Minibinder variants against organomercurial lyase

The target is organomercurial lyase from Pseudomonadota.

Target sequence: MNISTESRLGLKAAVTCAQQKLAYAFPLQARIEDAHPTLQSTYARILGHWIHEAAPPAARIFPQAVLDALCAMDAIAIGEQGIGCYPFSARQTEIHVHFAGKSVHAMCAIDALAIPRMVRQAARITARCVVCRCHLACSLAANGSVEKEHQNPEAARVVWESGAGEGQACCNSLCVNINFVCRHCTTSPGALIFSLPQAAAMGNAFFSFQRRLLGHYST

Starting binder sequence: SAHEEYKRLFKELTRLIREYLRTGDSAVLDQINRVQEEIERAVERHGKVNLDKYKKAFRGLDLVQMQVQLGGDEKDKQLYDDLDRLMDHLVS

Modelled complex:
């Protein structure tokens, strides 16, 4: 009997369950896949710009009605610096992702952990513990995997705190509840806690549909 | 038809990936390599395919990524890289 095989199945099951919960709370994939091709192609252009330029595209180059529809889906967020598109934030945040001499911001821990695979570059994430505010950092390979030194019980973790009420499915409410936490700090009794590899796997799976979309509309 | 060929190949690829992840068997990995070669030849014959219809192939890549993320070995990492290149080929 191979205990390693059972351990891998258990870890995969936990990530799969959490991924389903995340997709229920923020049905981004379903919204985009059900959207009109004009919305899908514009979304792909916005996302492609982030991947290639590490910067938000300007809102003025897209039809306003299309941007309004994408905003209504919580697919993009428009601000002073341009169009944010999950996992990328146009707003400055305390979560920084550095790759290939470039830097972007993320709104939450799971967004940040999904960026290295999305841009297909080795990356370094810096952030602060949500509880004690200490500096945290981790590195990921281009395939989205967390480097080995961050895969132990002494490493930082990701905490996902439930909102106060059931049925609150706002993407902005979700992001504020998914944070990095250092190994020393305690969290709310009801919070879900993930290792960095588990959280990265969740994020990579959540945003995987975007690669298909980019392939479809890139030519 | 190209549609039926791609449907068959991606169904077989997905089946083999799940078997490999379940067993770790290198012989299954050899079978995966052969199916990847068949898919590459199919792309040479038929060209780009509408991948929204074949999202199970991307599911296979995601499953291998999760394996790599959660303690995979070098065979798993190599499989990820091979599949990643294949997916790029299909969408290019």
């Amino acid at each position: 009997m191979n205990i390693s095989t059972e351990s891998r199945l258990g870890l995969k099951a936990a990530v799969t369950c959490a991924q389903q919960k995340l997709a229920y709370a923020f049905p981004l994939q379903a919204r985009i896949e059900d959207a009109h091709p004009t919305l899908q192609s514009t979304y792909a252009r916005i996302l492609g710009h982030w991947i290639h330029e590490a910067a938000p595209p300007a809102a003025r180059i897209f039809p306003q009605a299309v941007l309004d529809a994408l905003c209504a889906m919580d697919a993009i967020a428009i601000g002073e610096q341009g169009i944010g598109c999950y996992p990328f934030s146009a707003r400055q945040t305390e979560i920084h992702v550095h790759f290939a001499g470039k830097s972007v911001h993320a709104m939450c821990a799971i967004d940040a952990l999904a960026i290295p695979r999305m841009v297909r570059q080795a990356a370094r994430i810096t952030a602060r513990c949500v509880v004690c505010r200490c500096h945290l950092a981790c590195s990921l390979a281009a395939n989205g995997s967390v480097e080995k030194e961050h895969q132990n019980p002494e490493a930082a973790r990701v905490v996902w705190e439930s909102g106060a009420g059931e049925g609150q499915a706002c993407c902005n409410s979700l992001c504020v509840n998914i944070n990095f936490v250092c190994r020393h700090c305690t969290t709310s009794p009801g919070a879900l806690i993930f290792s960095l590899p588990q959280a990265a796997a969740m994020g990579n799976a959540f945003f995987s549909f975007q690669r298909r979309l980019l392939g479809h509309y890139s030519t | 038809s190209a549609h039926e060929e791609y449907k068959r190949l991606f169904k077989e690829l997905t089946r083999l990936i799940r078997e490999y992840l379940r067993t770790g068997d290198s012989a299954v990995l050899d079978q995966i390599n052969r199916v990847q070669e068949e898919i590459e030849r199919a792309v040479e014959r038929h060209g780009k395919v509408n991948l929204d219809k074949y999202k199970k192939a991307f599911r296979g890549l995601d499953l291998v990524q999760m394996q790599v993320q959660l303690g995979g070995d070098e065979k798993d990492k190599q499989l990820y890289d091979d599949l990643d290149r294949l997916m790029d080929h299909l969408v290019s």

All structures and effects on binding described here are computed predictions, and none has been measured at the bench.

Round 1 tries D84W, and predicted binding is much weaker than for the starting design. On binder helix 4, D84 forms salt bridges with target R120 and R211, and its backbone hydrogen-bonds to R211. Tryptophan gives these up to lie against target R117, R120 and N143. Bulk appears to be a poor substitute for negative charge among these arginines.

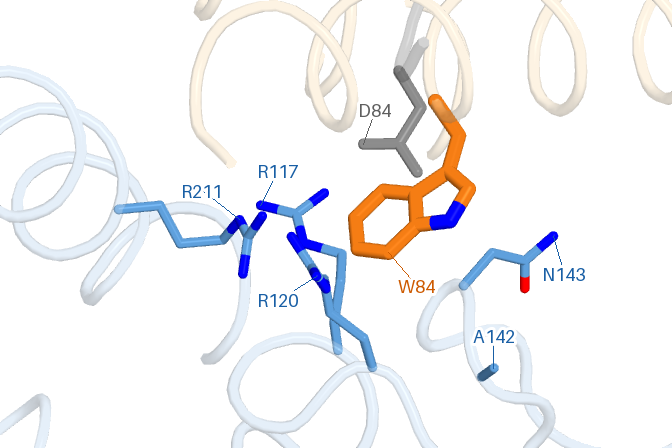
D84W beside target R117, R120, N143 and R211, with the old side chain in gray, the new one in orange and target residues in blue. Each close-up shows one of several predicted models, with close polar atoms joined by dashes; some don't hold up in repeat predictions, and the text doesn't count them.

In round 2, M87L also makes predicted binding much weaker. The helix 4 methionine only grazes target R211, and leucine keeps no lasting contact. Binder F58 also comes away from target R211, and binder Q67 stops resting against target K12, so the flexible methionine may help the surrounding interface settle.

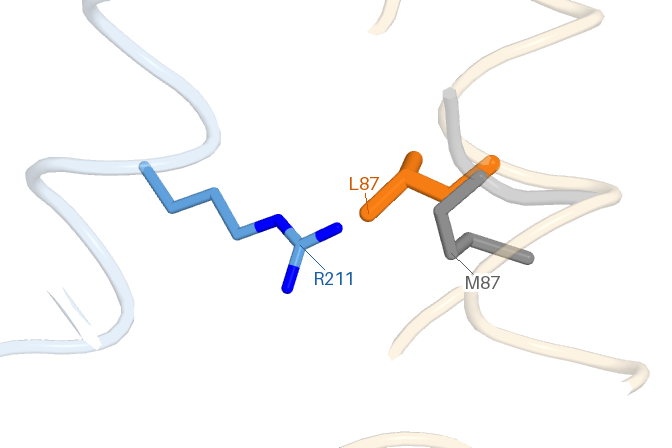
M87L shown with target R211.

Round 3 tests K48H, which weakens predicted binding. From a binder loop, K48 hydrogen-bonds to target T219, whereas histidine finds no regular partner. The shorter side chain probably lacks the reach.

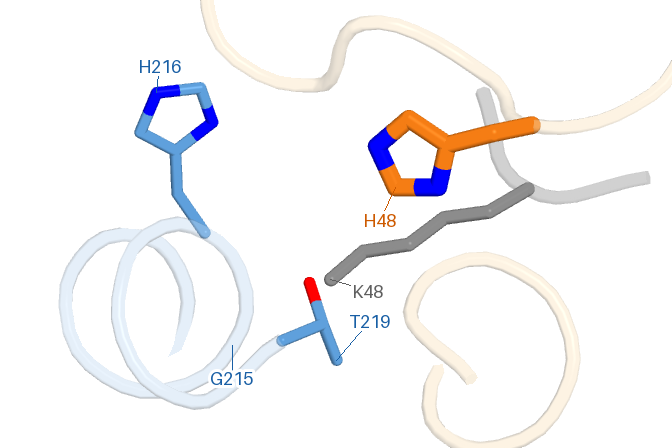
K48H near target G215, H216 and T219.

With F58D in round 4, predicted binding is weaker. The phenylalanine on binder helix 3 lies against target R211 and R212. Aspartate still touches R212 and forms a salt bridge with it, but binder Q65 loses contacts with target R117 and N143, and binder D84 loses its bridge to target R120. The new charge pair apparently does not cover these losses.

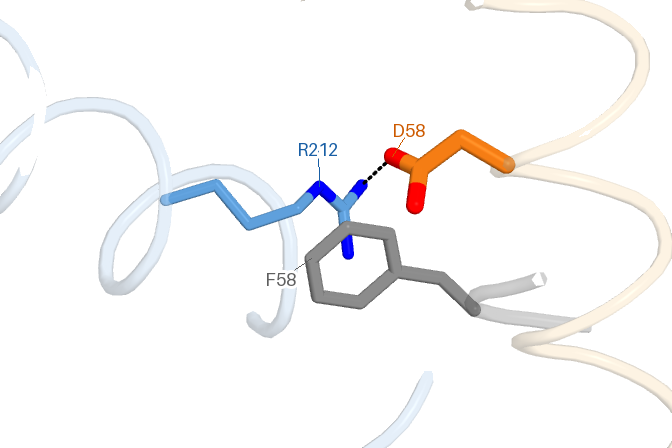
F58D and target R212, with the old binder superposed on the new pose.

Round 5 brings R59A and much weaker predicted binding. Neither arginine nor alanine at this helix 3 position holds a consistent contact with the target. Packing between binder Q67 and target K12 disappears, but the contacts do not explain so large an effect.

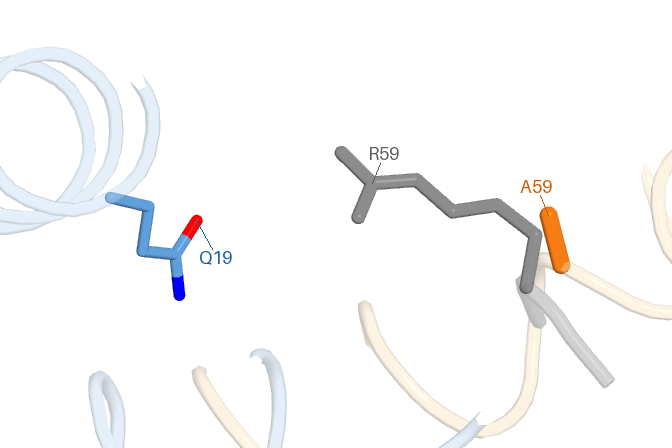
R59A shown with target Q19.

V91L, in round 6, leaves predicted binding far weaker. Near the end of binder helix 4, valine sits against target G215, while leucine meets target R211 and R212 instead. Glycine lets a neighbouring helix approach closely, and the longer side chain may fit that spot poorly.

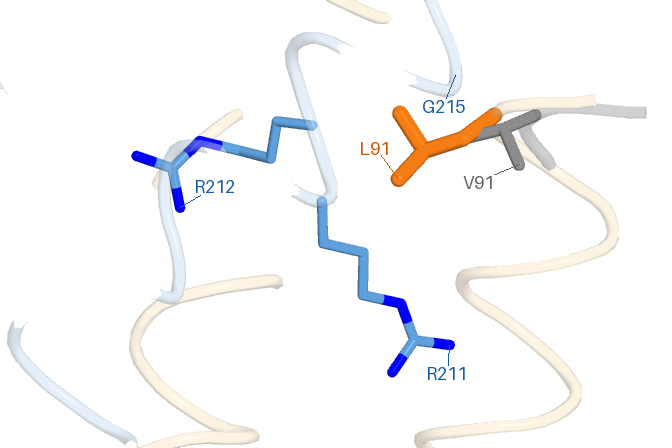
V91L beside target R211, R212 and G215.

Round 7 introduces Y80F, and predicted binding is much weaker. Y80 on binder helix 4 hydrogen-bonds to target R117 and rests against target N143. Phenylalanine lacks the hydroxyl, which suggests that this bond matters in the starting design. The variant cannot be placed reliably on the target, so its contacts are unknown.

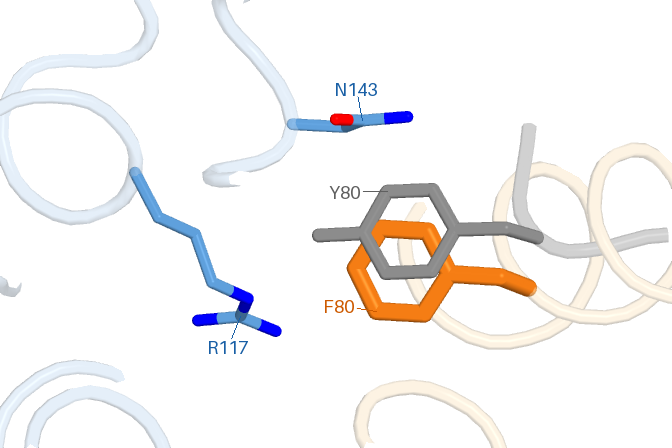
Y80F shown with target R117 and N143.

Round 8 introduces Q69S, and predicted binding is much stronger. The helix 3 glutamine hydrogen-bonds to the backbone of target G144 and touches target S145, P197, A200 and A201. Serine keeps the A201 contact and hydrogen-bonds to target N204. Binder Y54, V68 and L70 gain packing against target G215, N143 and A201, respectively, suggesting that a small polar residue lets the whole helix seat better. The Q69S variant replaces the starting design as the current lead.

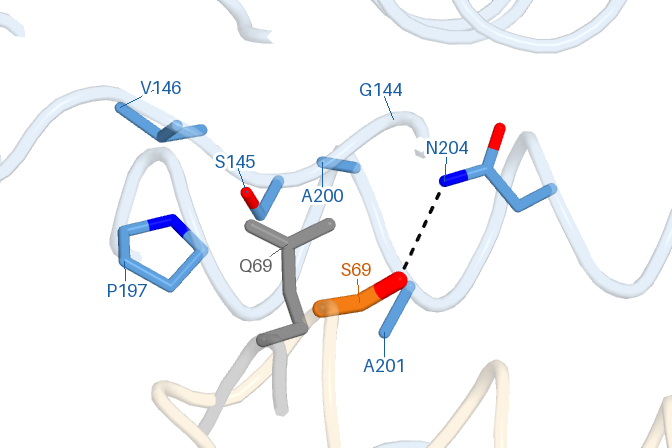
Q69S among target G144, S145, P197, A200, A201 and N204.

In round 9, adding V49S gives much weaker predicted binding than the current lead. Neither side chain at this binder loop position engages the target consistently. Nearby, however, binder L51 leaves target H216, and binder Y54 leaves target R212 and G215, while binder R59 comes up against the like-charged target R212. Valine may support the loop in a shape that positions the start of helix 3.

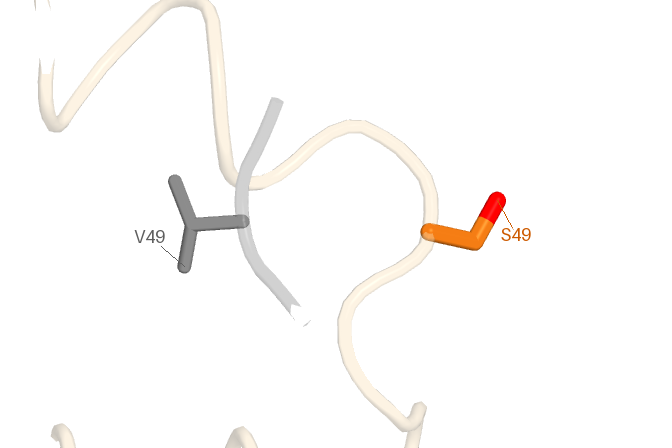
V49S with the old binder superposed on the new pose and no target residue near enough to draw.

Round 10 tries D84L, for which predicted binding is far weaker. Leucine cannot reproduce the aspartate's salt bridges to target R120 and R211, and no trustworthy arrangement of the complex emerges. Together with D84W, this points to a need for negative charge at this helix 4 position.

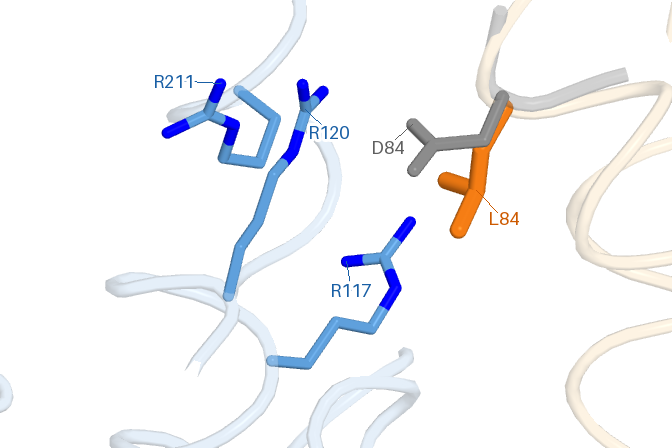
D84L shown with target R117, R120 and R211.

Q65D in round 11 makes predicted binding much weaker. On binder helix 3, Q65 hydrogen-bonds to target R117 and the backbone of target N143, and lies against target R117 and N204. Aspartate forms a salt bridge with R117 but reaches neither N143 nor N204, and binder L51 and Y54 lose packing as well. Glutamine's length and its ability to donate a hydrogen bond seem more useful here than charge.

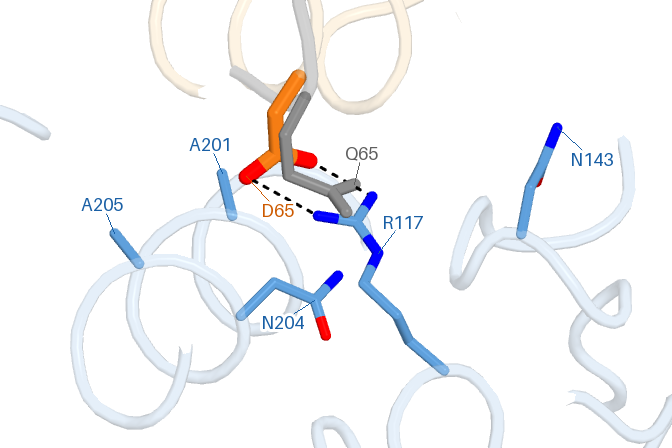
Q65D near target R117, N143 and N204.

Round 12 tests F58E, and predicted binding comes out weaker. Like aspartate, glutamate pairs with target R212 and gives up the ring's contact with target R211. Binder L51 gains packing against R212, but binder D62 loses its own bridge to that arginine, and binder Y54 and Q65 lose contacts too. The new acid may simply compete for a partner that is already taken.

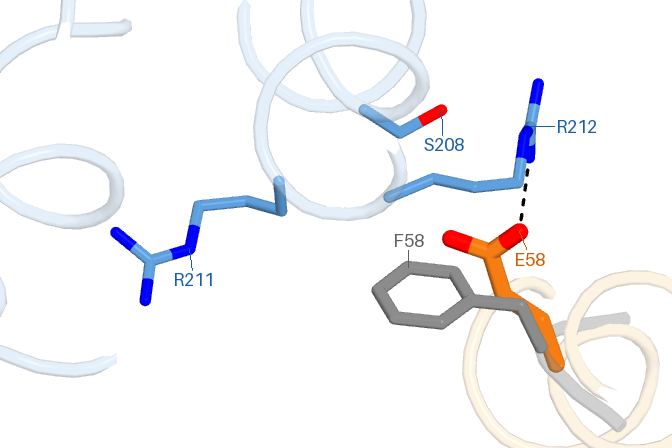
F58E beside target S208, R211 and R212.

With L86V in round 13, predicted binding is stronger. Neither residue at this helix 4 position stays in contact with the target, yet the binder shifts. Binder L51 gains packing against target R212, and binder K55 settles against target E33 and hydrogen-bonds to its backbone. In exchange, binder Y54 leaves target R212 and G215, and binder F58 leaves target R211. The benefit looks indirect, perhaps arising from how the binder's helices fit together. Q69S+L86V becomes the current lead.

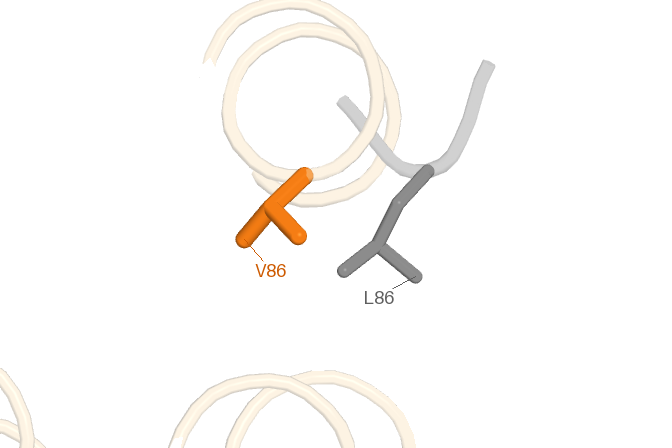
L86V, with no target residue near enough to draw.

Round 14 adds Y80D, and predicted binding is much weaker. In the current lead, the tyrosine lies against target R117 and hydrogen-bonds to it. Aspartate holds no target partner despite its complementary charge. The binder moves, bringing its E40 to target R117 while its K55 parts from target E33 and its M66 from target V15. Another acid close to binder D81 and D84 may crowd too much negative charge together.

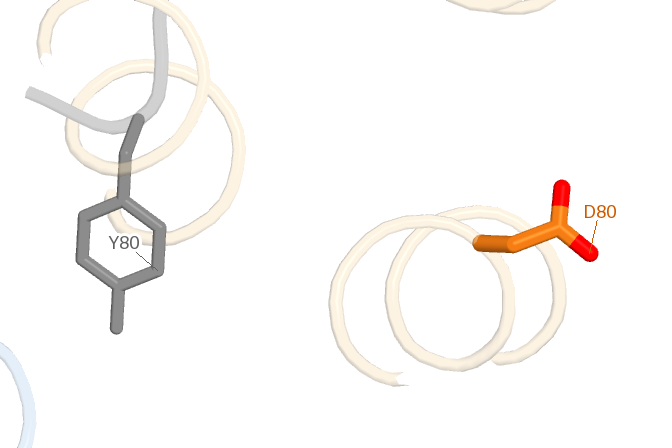
Y80D with the old binder overlaid on the new pose and no target residue within drawing range.

D81S, in round 15, leaves predicted binding about the same. The helix 4 aspartate hydrogen-bonds to target N143. Serine drops that bond, while binder L63 gains contact with target T16. The bond appears dispensable or easily offset, and the mutation is not carried forward.

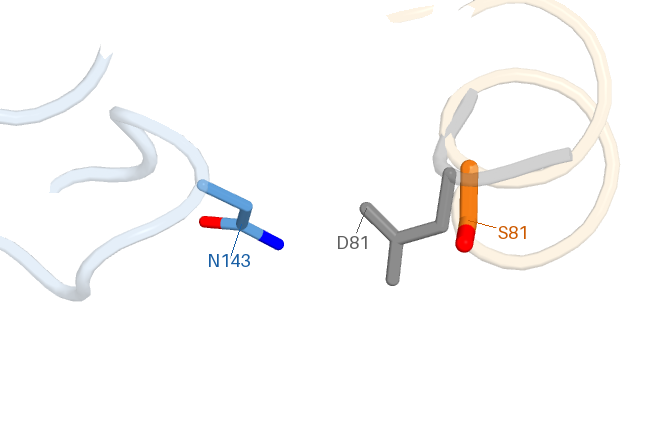
D81S shown with target N143.

Round 16 tries V91T, with predicted binding essentially unchanged. Binder V91 now touches target R212 and G215, and threonine keeps only R212. Binder Y80 and M87 also lose some packing. Threonine is close to valine in size and branching, so its tolerance, set against the earlier leucine result, suggests that shape counts more than hydrophobicity here. The current lead keeps valine.

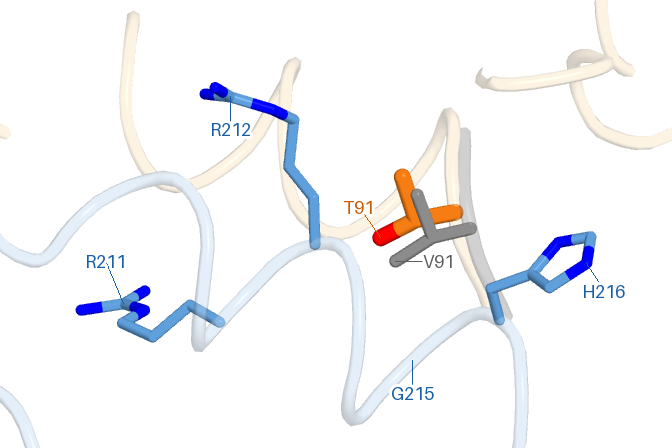
V91T near target R211, R212, G215 and H216.

In round 17, Y80N makes little difference to predicted binding. Asparagine loses the tyrosine's contacts with target R117, and binder D84 loses its bridge to target R211, while binder Q67 gains packing against target K12. Neither the ring nor its hydrogen bond therefore seems essential in this lead, and the Y80D penalty plausibly comes from charge. The Y80F result belongs to the starting design, which may depend more on the hydroxyl. Tyrosine stays.

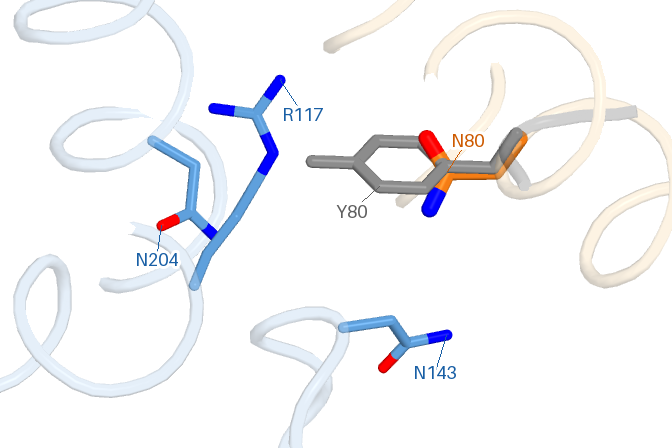
Y80N shown with target R117, N143 and N204.

Round 18 tests D62L, and predicted binding is far weaker. D62 on binder helix 3 forms a salt bridge with target R212, which leucine cannot make. The variant's placement is too uncertain to read new contacts from, but the loss of that charge pair is a likely cause.

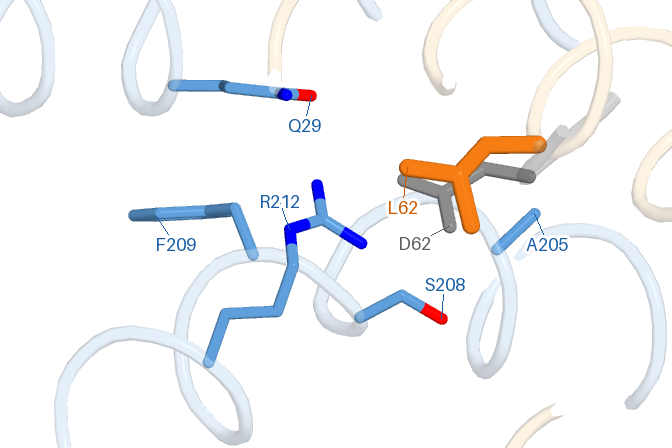
D62L superposed on the earlier design's pose, with target Q29, A205, S208, F209 and R212.

The best design overall is Q69S+L86V, with much stronger predicted binding than the start and a confidently modelled interface.

Final binder sequence: SAHEEYKRLFKELTRLIREYLRTGDSAVLDQINRVQEEIERAVERHGKVNLDKYKKAFRGLDLVQMQVSLGGDEKDKQLYDDLDRVMDHLVS

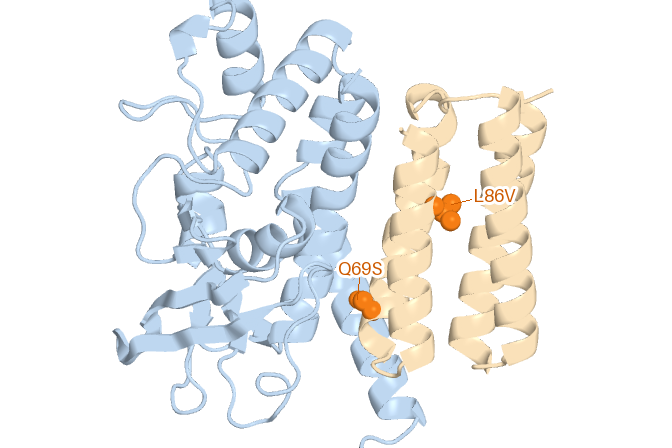
The whole final complex, with the target in pale blue, the binder in pale orange and the Q69S and L86V side chains as orange spheres.

The predictions favor a binder that meets this target's arginines with well-placed acids. Binder D62 pairs with target R212, binder D84 with target R117 and R211, and binder D88 with target R120 and R211. Nonpolar side chains accompany these pairs, with binder L51, F58, M87 and V91 gathered around target R212. Further along helix 3, binder M66 and L70 cover the surface around target V15 and A201, while binder K55 and R59 pair with target D34 and E33. The roles of binder L51, K55, M66, L70 and D88 rest on modelled contacts alone.

At the binder positions that are varied, the predictions favor a small serine at 69, valine at 86, an aromatic ring at 58, glutamine at 65 and a compact branched residue at 91. Position 80 accepts tyrosine or asparagine in the final design, and position 81 tolerates serine. The changes to avoid are hydrophobic replacements for binder D62 or D84, leucine at 87 or 91, histidine at 48, phenylalanine at 80 in the starting context, and acids at 58, 65 or 80, even though target arginines lie nearby. Binder residues without a lasting target contact also deserve care, since V49S and R59A greatly weaken predicted binding while L86V strengthens it.